# Nanobody design against a Desulfobacterales cytoplasmic protein

The target is a cytoplasmic protein from Desulfobacterales, or possibly one domain of it: MTANNDQDDIVIIPHNKLKPETLQALIEDFVGREGSDYGKVKFSFEEKMQQVRRKLRSGRAMITFDQKSQTCNIVSENDPRVKAALNPGK

The starting nanobody, numbered sequentially rather than by an antibody scheme: QVQLQESGGGLVQAGGSLKLSCTASGLTSHNNIMGWFRQIARKKREFVASIFSLIGFTNYLDSVKGRFIISRDDAKNTLYLQMNSLKPEDTAVYYCAATRPGTGFNDADQVDYWGQGTQVTVSS

Here is the predicted structure of the unmutated complex.
């Protein structure tokens, strides 16, 4: 039914079904990739971690896996690929 | 410190089977993507198979689909590649590989960790 677009390449990983240590490691990898603070407001690593946790808990961010690129990421709930994955076939 | 150690390579006749193993140390979670690349002669290492145990995702090079089976024993921190119906064109050095999930696994340049390689030779 929904084979006419690429949304099947994106899998949403429910954060609440991950073991706490697995979720911690995924968030650490994401925050570590965000780079350094280049003269902007500086948040500690732990503060950035908590910001991501809050966004995931509130549904403002989602953990995704792109099957084509084989990458795992944390993106906004408004990301077009997330919206496509949540509404397949339409 | 991450270390990957392959074993199980060797010489086999066409149509035969081999099972490769890779033991990992220093990897402590399921959030790494692990898999196999192979190098034929002087060519760039090519993707063969990958597994992301966290979500049960596996991927294969088209030419090995249905013949090769990747699996991972998380308790032993060991990755396997069951190679069936081997062909002479499967002859290569096979490398165990691992990477962080945000980096990707489709290209050798994306790989964070490599093993030493194990030779697989498939004779006619």
């Amino acid at each position: 039914m929904t084979a006419n677009n690429d949304q099947d390449d994106i899998v949403i990983i429910p954060h609440n079904k991950l073991k706490p240590e697995t979720l911690q490691a995924l968030i650490e990898d994401f925050v570590g990739r965000e780079g350094s603070d280049y003269g902007k407001v500086k948040f500690s690593f732990e503060e950035k971690m908590q910001q991501v946790r809050r966004k995931l808990r509130s549904g403002r961010a989602m953990i995704t896996f792109d099957q084509k690129s084989q990458t795992c990421n944390i993106v906004s709930e408004n990301d077009p690929r997330v919206k496509a994955a949540l509404n397949p076939g339409k | 410190q991450v270390q990957l150690q392959e074993s199980g390579g060797g010489l086999v006749q066409a149509g035969g089977s081999l099972k490769l193993s890779c033991t990992a140390s220093g990897l402590t979670s399921h959030n790494n993507i692990m898999g196999w690349f192979r190098q034929i002669a002087r060519k760039k290492r090519e993707f063969v198979a990958s597994i992301f145990s966290l979500i049960g995702f596996t991927n294969y090079l088209d030419s090995v689909k249905g013949r090769f089976i990747i699996s991972r024993d998380d308790a032993k921190n060991t990755l396997y590649l069951q190679m069936n119906s081997l062909k002479p064109e499967d002859t290569a050095v096979y490398y165990c590989a691992a990477t962080r999930p945000g980096t990707g696994f489709n290209d050798a340049d994306q790989v964070d960790y490599w093993g030493q390689g194990t030779q697989v030779t498939v004779s006619s």

All structures and binding effects here are computed, not measured.

## 1. Ser50→Trp and Gly104→Ser

Binder Ser50 in CDR2 hydrogen-bonds to target Gln70, while Gly104 in CDR3 grazes target residues 69–71. This variant is predicted to bind less strongly than the starting design, which remains the reference. No reliable binding arrangement emerges. Either larger side chain could crowd the area around Gln70.

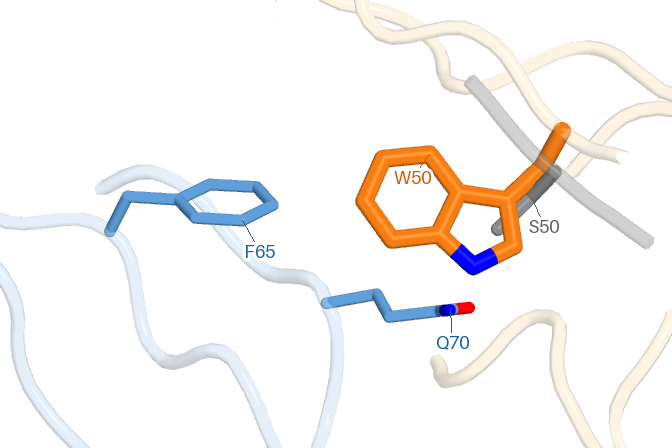
Ser50→Trp near target Phe65 and Gln70, with the old side chain gray, the new one orange and target residues blue. The close-ups each come from a single predicted structure, whose polar contacts are dashed; the discussion ignores those that don't recur across predictions.

## 2. Phe52→Tyr and Leu54→Met

In CDR2, Phe52 rests against target Phe65, and Leu54 against target Leu18 and Thr22. The computed verdict on the pair is detrimental. The variant's placement is uncertain; a buried hydroxyl or a more flexible chain might disturb the nonpolar packing.

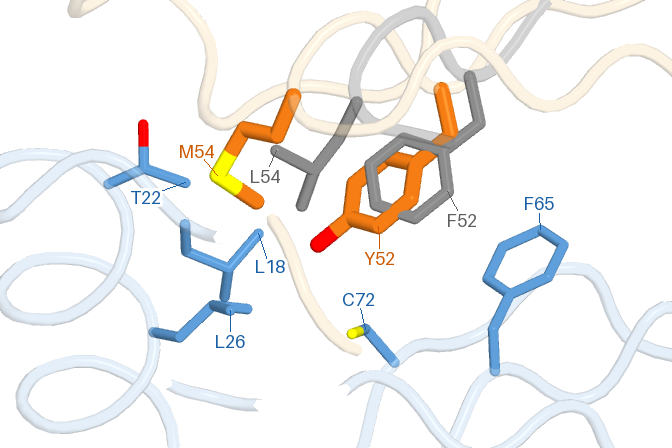
Phe52→Tyr and Leu54→Met with target Leu18, Thr22, Leu26, Phe65 and Cys72.

## 3. Pro101→Leu and Phe105→Asn

In CDR3, Pro101 touches target Leu26 and Cys72 and forms a backbone hydrogen bond with the latter. Phe105 lies against target Gln70. With these replacements, predicted affinity falls. No dependable complex is modelled, and neither replacement can be singled out.

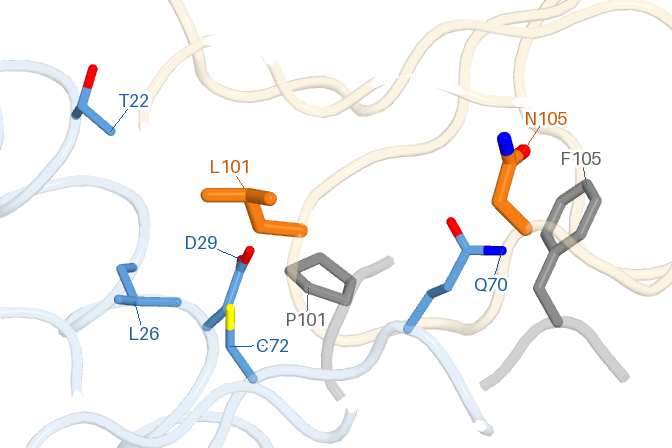
Pro101→Leu and Phe105→Asn with target Leu26, Gln70 and Cys72.

## 4. His30→Asp

His30 in CDR1 has no lasting contact with the target. According to the prediction, this replacement makes the binder better at holding on. Asp30 packs against target Thr22 and hydrogen-bonds to it, so a short hydrogen-bond acceptor seems to suit this helix. The variant becomes the reference.

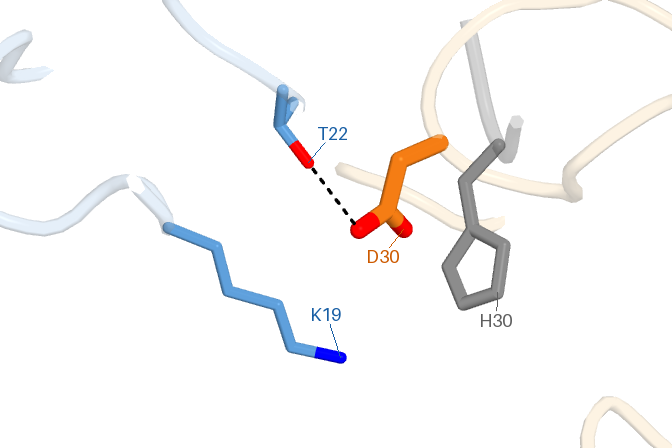
His30→Asp beside target Lys19 and Thr22.

## 5. Asn106→Tyr

Asn106 in CDR3 hydrogen-bonds to the backbone of target Lys68 and to target Gln70, which it also leans against. There is reason to expect that tyrosine makes binding weaker. The binder finds no convincing position, perhaps because a long aromatic side chain cannot reproduce the compact amide's bonds.

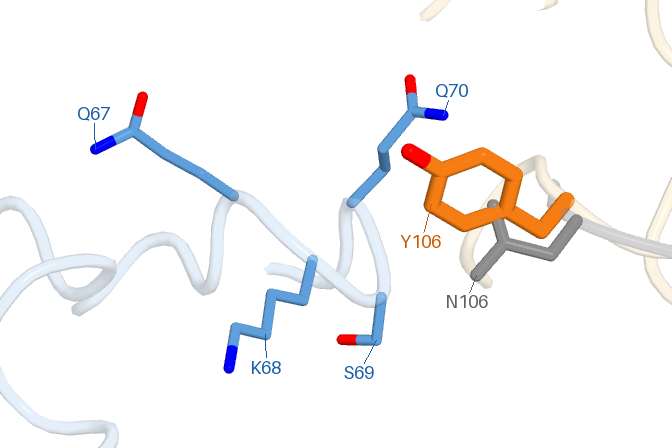
Asn106→Tyr beside target residues Gln67 to Gln70.

## 6. Arg100→His and Gly102→Met

In CDR3, Arg100 brushes target Asp29, and the Gly102 backbone hydrogen-bonds to that same residue. The variant is predicted to bind about as strongly as the reference, which stays unchanged.

His100 still only brushes Asp29. Met102 keeps the backbone bond and spreads across target Leu26, Asp29, Phe30, Arg33, Cys72, Asn73 and Ile74. Meanwhile, binder Asp30 stops packing against target Thr22, and binder Ile33 leaves target Phe65. These losses, or the removal of arginine's charge, may offset the new packing.

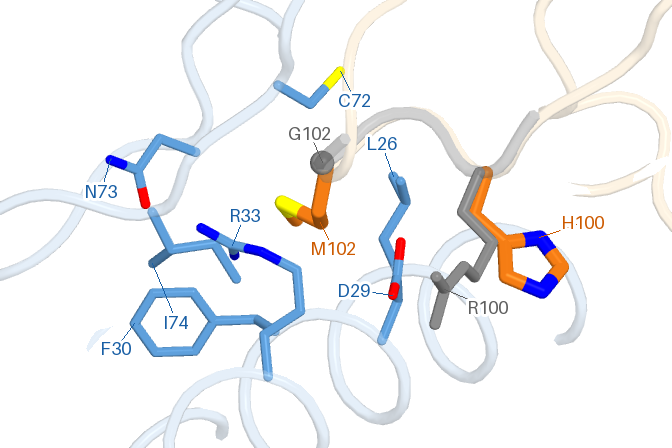
Arg100→His and Gly102→Met with target Leu26, Asp29, Phe30, Arg33 and Cys72.

## 7. Gly104→Glu

Gly104 lightly touches target Ser69, Gln70 and Thr71. The predicted effect of glutamate is severely detrimental, and the complex cannot be modelled with confidence. Together with the earlier serine variant, this suggests that the loop needs glycine's small size or backbone freedom.

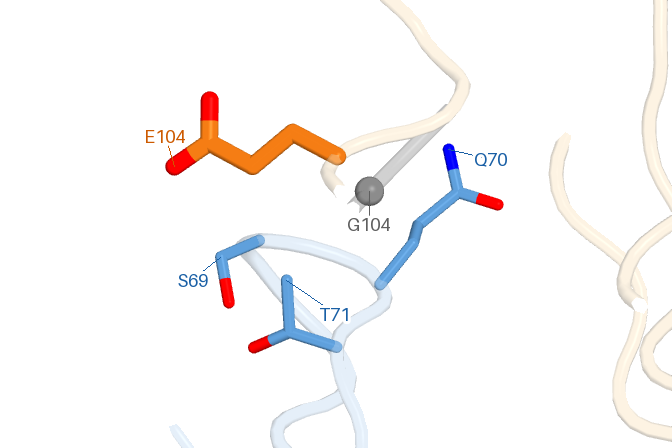
Gly104→Glu laid onto the earlier design's pose, near target Ser69, Gln70 and Thr71.

## 8. Asn31→Asp and Asn59→Asp

Asn31 in CDR1 skims target Glu21, Thr22 and Ala25, while Asn59 in CDR2 just reaches target Gln70. Modified at both sites, the binder sees its predicted affinity fall sharply. No trustworthy arrangement is found. Asp31 might repel target Glu21, but such faint original contacts explain little.

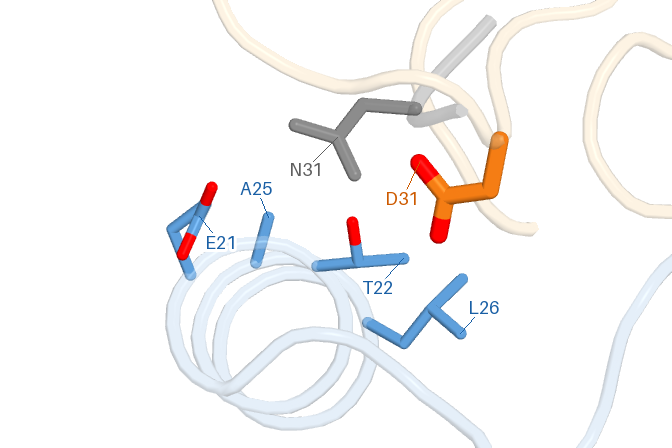
Asn31→Asp laid onto the earlier design's pose, near target Glu21, Thr22, Ala25 and Leu26.

## 9. Ser50→Tyr

This replacement again removes the serine that bonds to target Gln70. According to the prediction, it makes the binder much worse at holding the target. As with tryptophan, the binding position is unresolved, suggesting too little room for a ring.

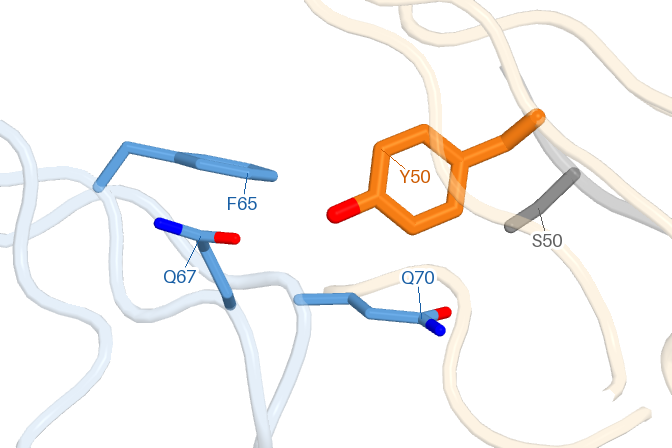
Ser50→Tyr near target Phe65, Gln67 and Gln70.

## 10. Phe52→Glu

In the reference, Phe52 packs against target Phe65 and Cys72. Glutamate is expected to make binding much weaker. No credible complex results, plausibly because a charge replaces a ring in nonpolar surroundings. The earlier tyrosine variant also added polarity here.

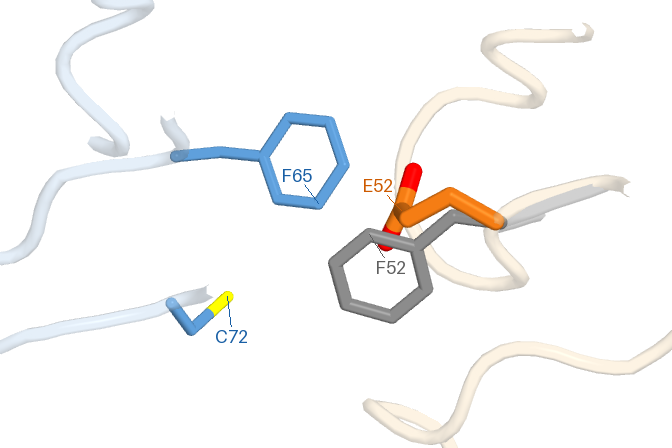
Phe52→Glu laid onto the earlier design's pose, near target Phe65 and Cys72.

## 11. Asn106→Asp

Asn106 bonds to target Gln70 and the target Lys68 backbone. The aspartate variant is predicted to bind less strongly, and its placement is unreliable. Aspartate keeps the shape but adds a charge and cannot donate hydrogen bonds. Taken with the tyrosine result, this points to a preference for a small, neutral amide.

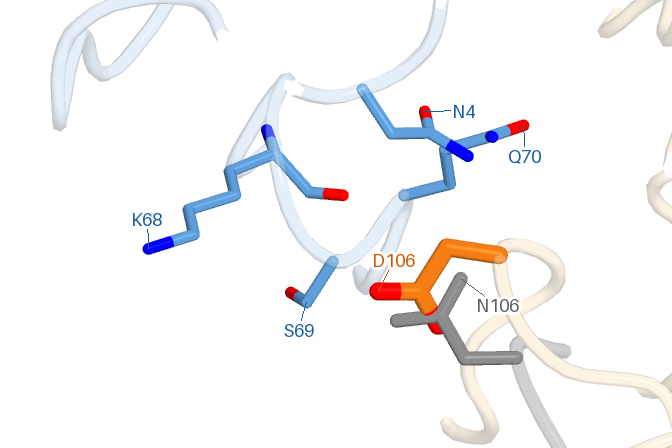
Asn106→Asp with target Asn4, Lys68, Ser69 and Gln70.

## 12. Phe57→Ser and Gly102→Gln

Phe57 in CDR2 covers target Phe65, Gln67 and Gln70, and the Gly102 backbone bonds to target Asp29. The computed verdict is detrimental.

Ser57 retains only the Phe65 contact, and Gln102 packs against Asp29 without the backbone bond. Binder Asn31 gains contacts with target Lys19 and Thr22, and binder Ile55 with target Val11, but binder Asp30 and Leu54 stop packing against Thr22. Losing the ring or the backbone bond could account for the decline.

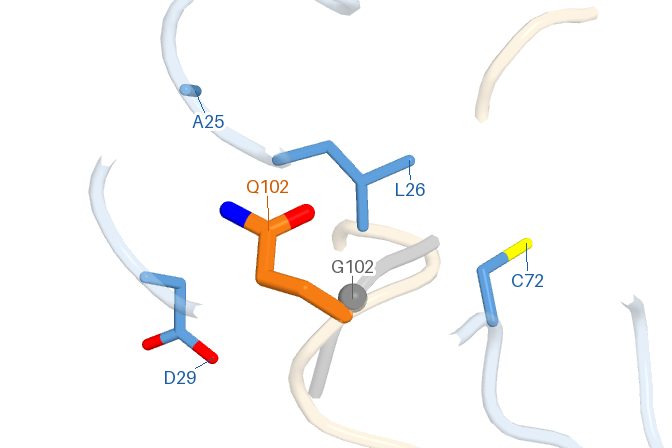
Gly102→Gln near target Ala25, Leu26, Asp29 and Cys72, with the old binder laid onto the new pose.

## 13. Pro101→Leu and Gly102→Leu

Pro101 contacts target Leu26 and Cys72, while Gly102 offers only its backbone bond to target Asp29. With both replaced, predicted affinity rises greatly, and this variant becomes the reference.

Leu101 preserves proline's contacts, including the backbone bond to Cys72. Leu102 gives up the Asp29 bond but nestles among target Leu26, Asp29, Phe30, Arg33, Cys72 and Asn73. Binder Asp30 now also packs against target Lys19 and bonds to its backbone, and binder Asn31 settles on target Thr22. Binder Ile33 loses target Gln70, and binder Leu54 loses target Leu18 and Thr22.

Filling this partly hydrophobic site likely helps, but methionine reached it too without a net gain, so side-chain shape or the accompanying replacements may matter. Leu101's presence here also casts suspicion on Phe105→Asn in variant 3.

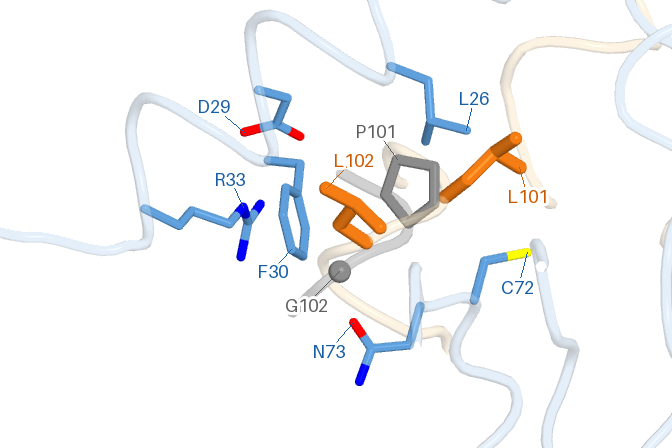
Pro101→Leu and Gly102→Leu with target Leu26, Asp29, Phe30, Arg33, Cys72 and Asn73.

## 14. Asp30→Asn and Leu101→Ile

Asp30 bonds to target Thr22 and the target Lys19 backbone, and Leu101 sits against target Leu26 and Cys72. According to the prediction, this pair leaves the binder far worse at holding the target.

Asn30 makes only glancing contact, whereas Ile101 keeps leucine's partners. Hydrogen bonds from binder Thr103 to target Arg33 and between the binder Phe105 and target Gln70 backbones disappear, although binder Asn106 regains bonds to target Lys68 and Gln70. The lost carboxylate is a plausible cause, but isoleucine's branching near the backbone could also shift CDR3.

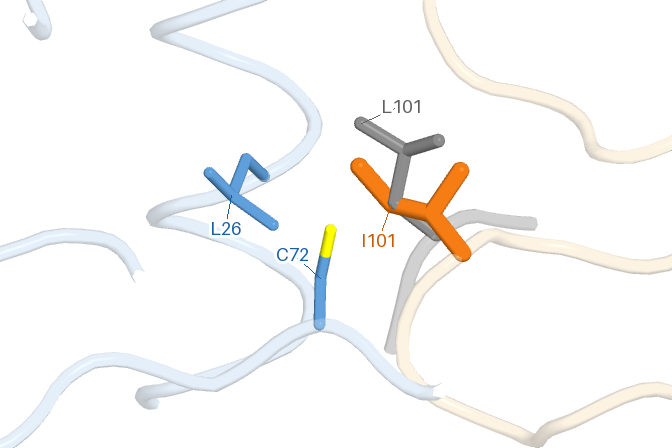
Leu101→Ile beside target Leu26 and Cys72.

## 15. Ser50→Gln

Ser50 still hydrogen-bonds to target Gln70. There is reason to expect that glutamine makes binding far weaker. Gln50 keeps the bond and adds packing against Gln70, so the contacts do not explain the drop. Every replacement tried here is larger than serine, which suggests a size limit.

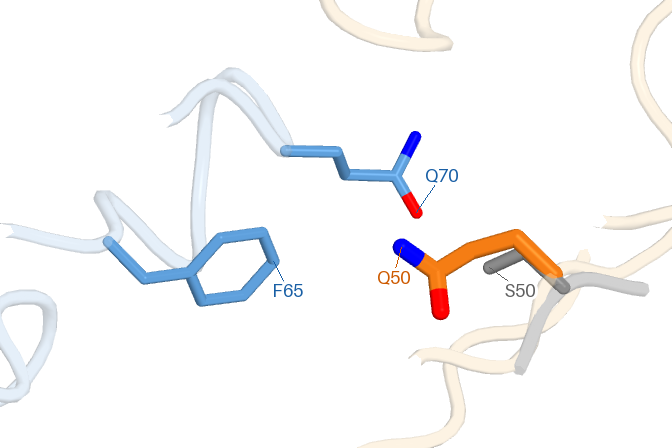
Ser50→Gln near target Phe65 and Gln70.

## 16. Thr99→Ser and Val111→Ile

Neither of these CDR3 residues touches the target consistently. The variant is predicted to bind more strongly, and it becomes the reference. The new side chains also stay clear of the target, while binder Leu54 regains target Leu18 and binder Phe105 stops packing against target Gln70. These contacts do not explain the gain, which may reflect how the loop is supported.

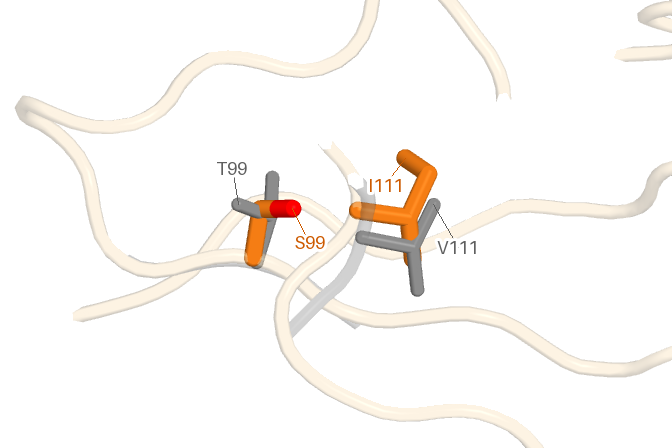
Thr99→Ser and Val111→Ile, with no target residue close enough to be drawn.

## The best design and what the target wants

Variant 16 is the best overall, carrying His30→Asp, Thr99→Ser, Pro101→Leu, Gly102→Leu and Val111→Ile. Its interface is modelled with confidence, and it is predicted to bind far better than the starting design.

Its sequence: QVQLQESGGGLVQAGGSLKLSCTASGLTSDNNIMGWFRQIARKKREFVASIFSLIGFTNYLDSVKGRFIISRDDAKNTLYLQMNSLKPEDTAVYYCAASRLLTGFNDADQIDYWGQGTQVTVSS

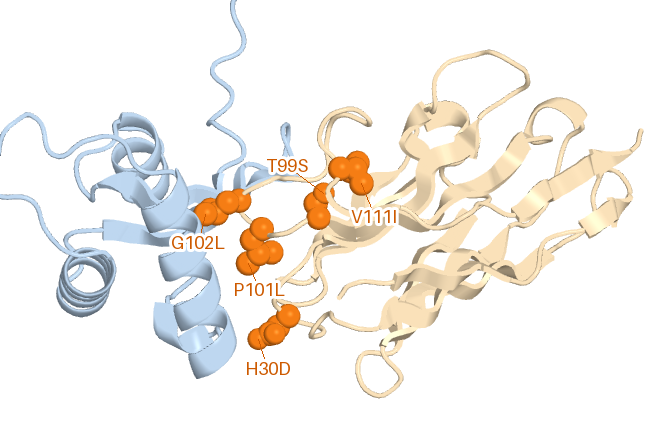
The whole final complex, with the target pale blue, the binder pale orange and side chains that differ from the start as orange spheres.

The predictions favor two hydrophobic groups on the binder. Leu101 and Leu102 cover target Leu26 and Cys72, with Leu102 extending to Phe30 and Arg33. Binder Ile33, Phe52, Ile55 and Phe57 gather around target Phe65, with Leu54 against target Lys17 and Leu18.

Around these, they favor well-placed polar groups: a carboxylate at binder position 30 for target Lys19 and Thr22, a small hydroxyl at 50 for target Gln70, and backbone bonds from 101 and 105 to target Cys72 and Gln70. In the final model, binder Arg100 forms a salt bridge with target Asp29, despite lying near the like-charged Arg33, to which binder Thr103 hydrogen-bonds. Glycine is preferred at 104 and asparagine at 106, although Asn106 ends up only packing against target Ser69.

The predictions argue against bulk at binder position 50, a side chain at 104, and negative charge at 52 or 106. More tentatively, since these were changed only in pairs, they discourage removing the rings at 57 and 105 or placing aspartates at both 31 and 59.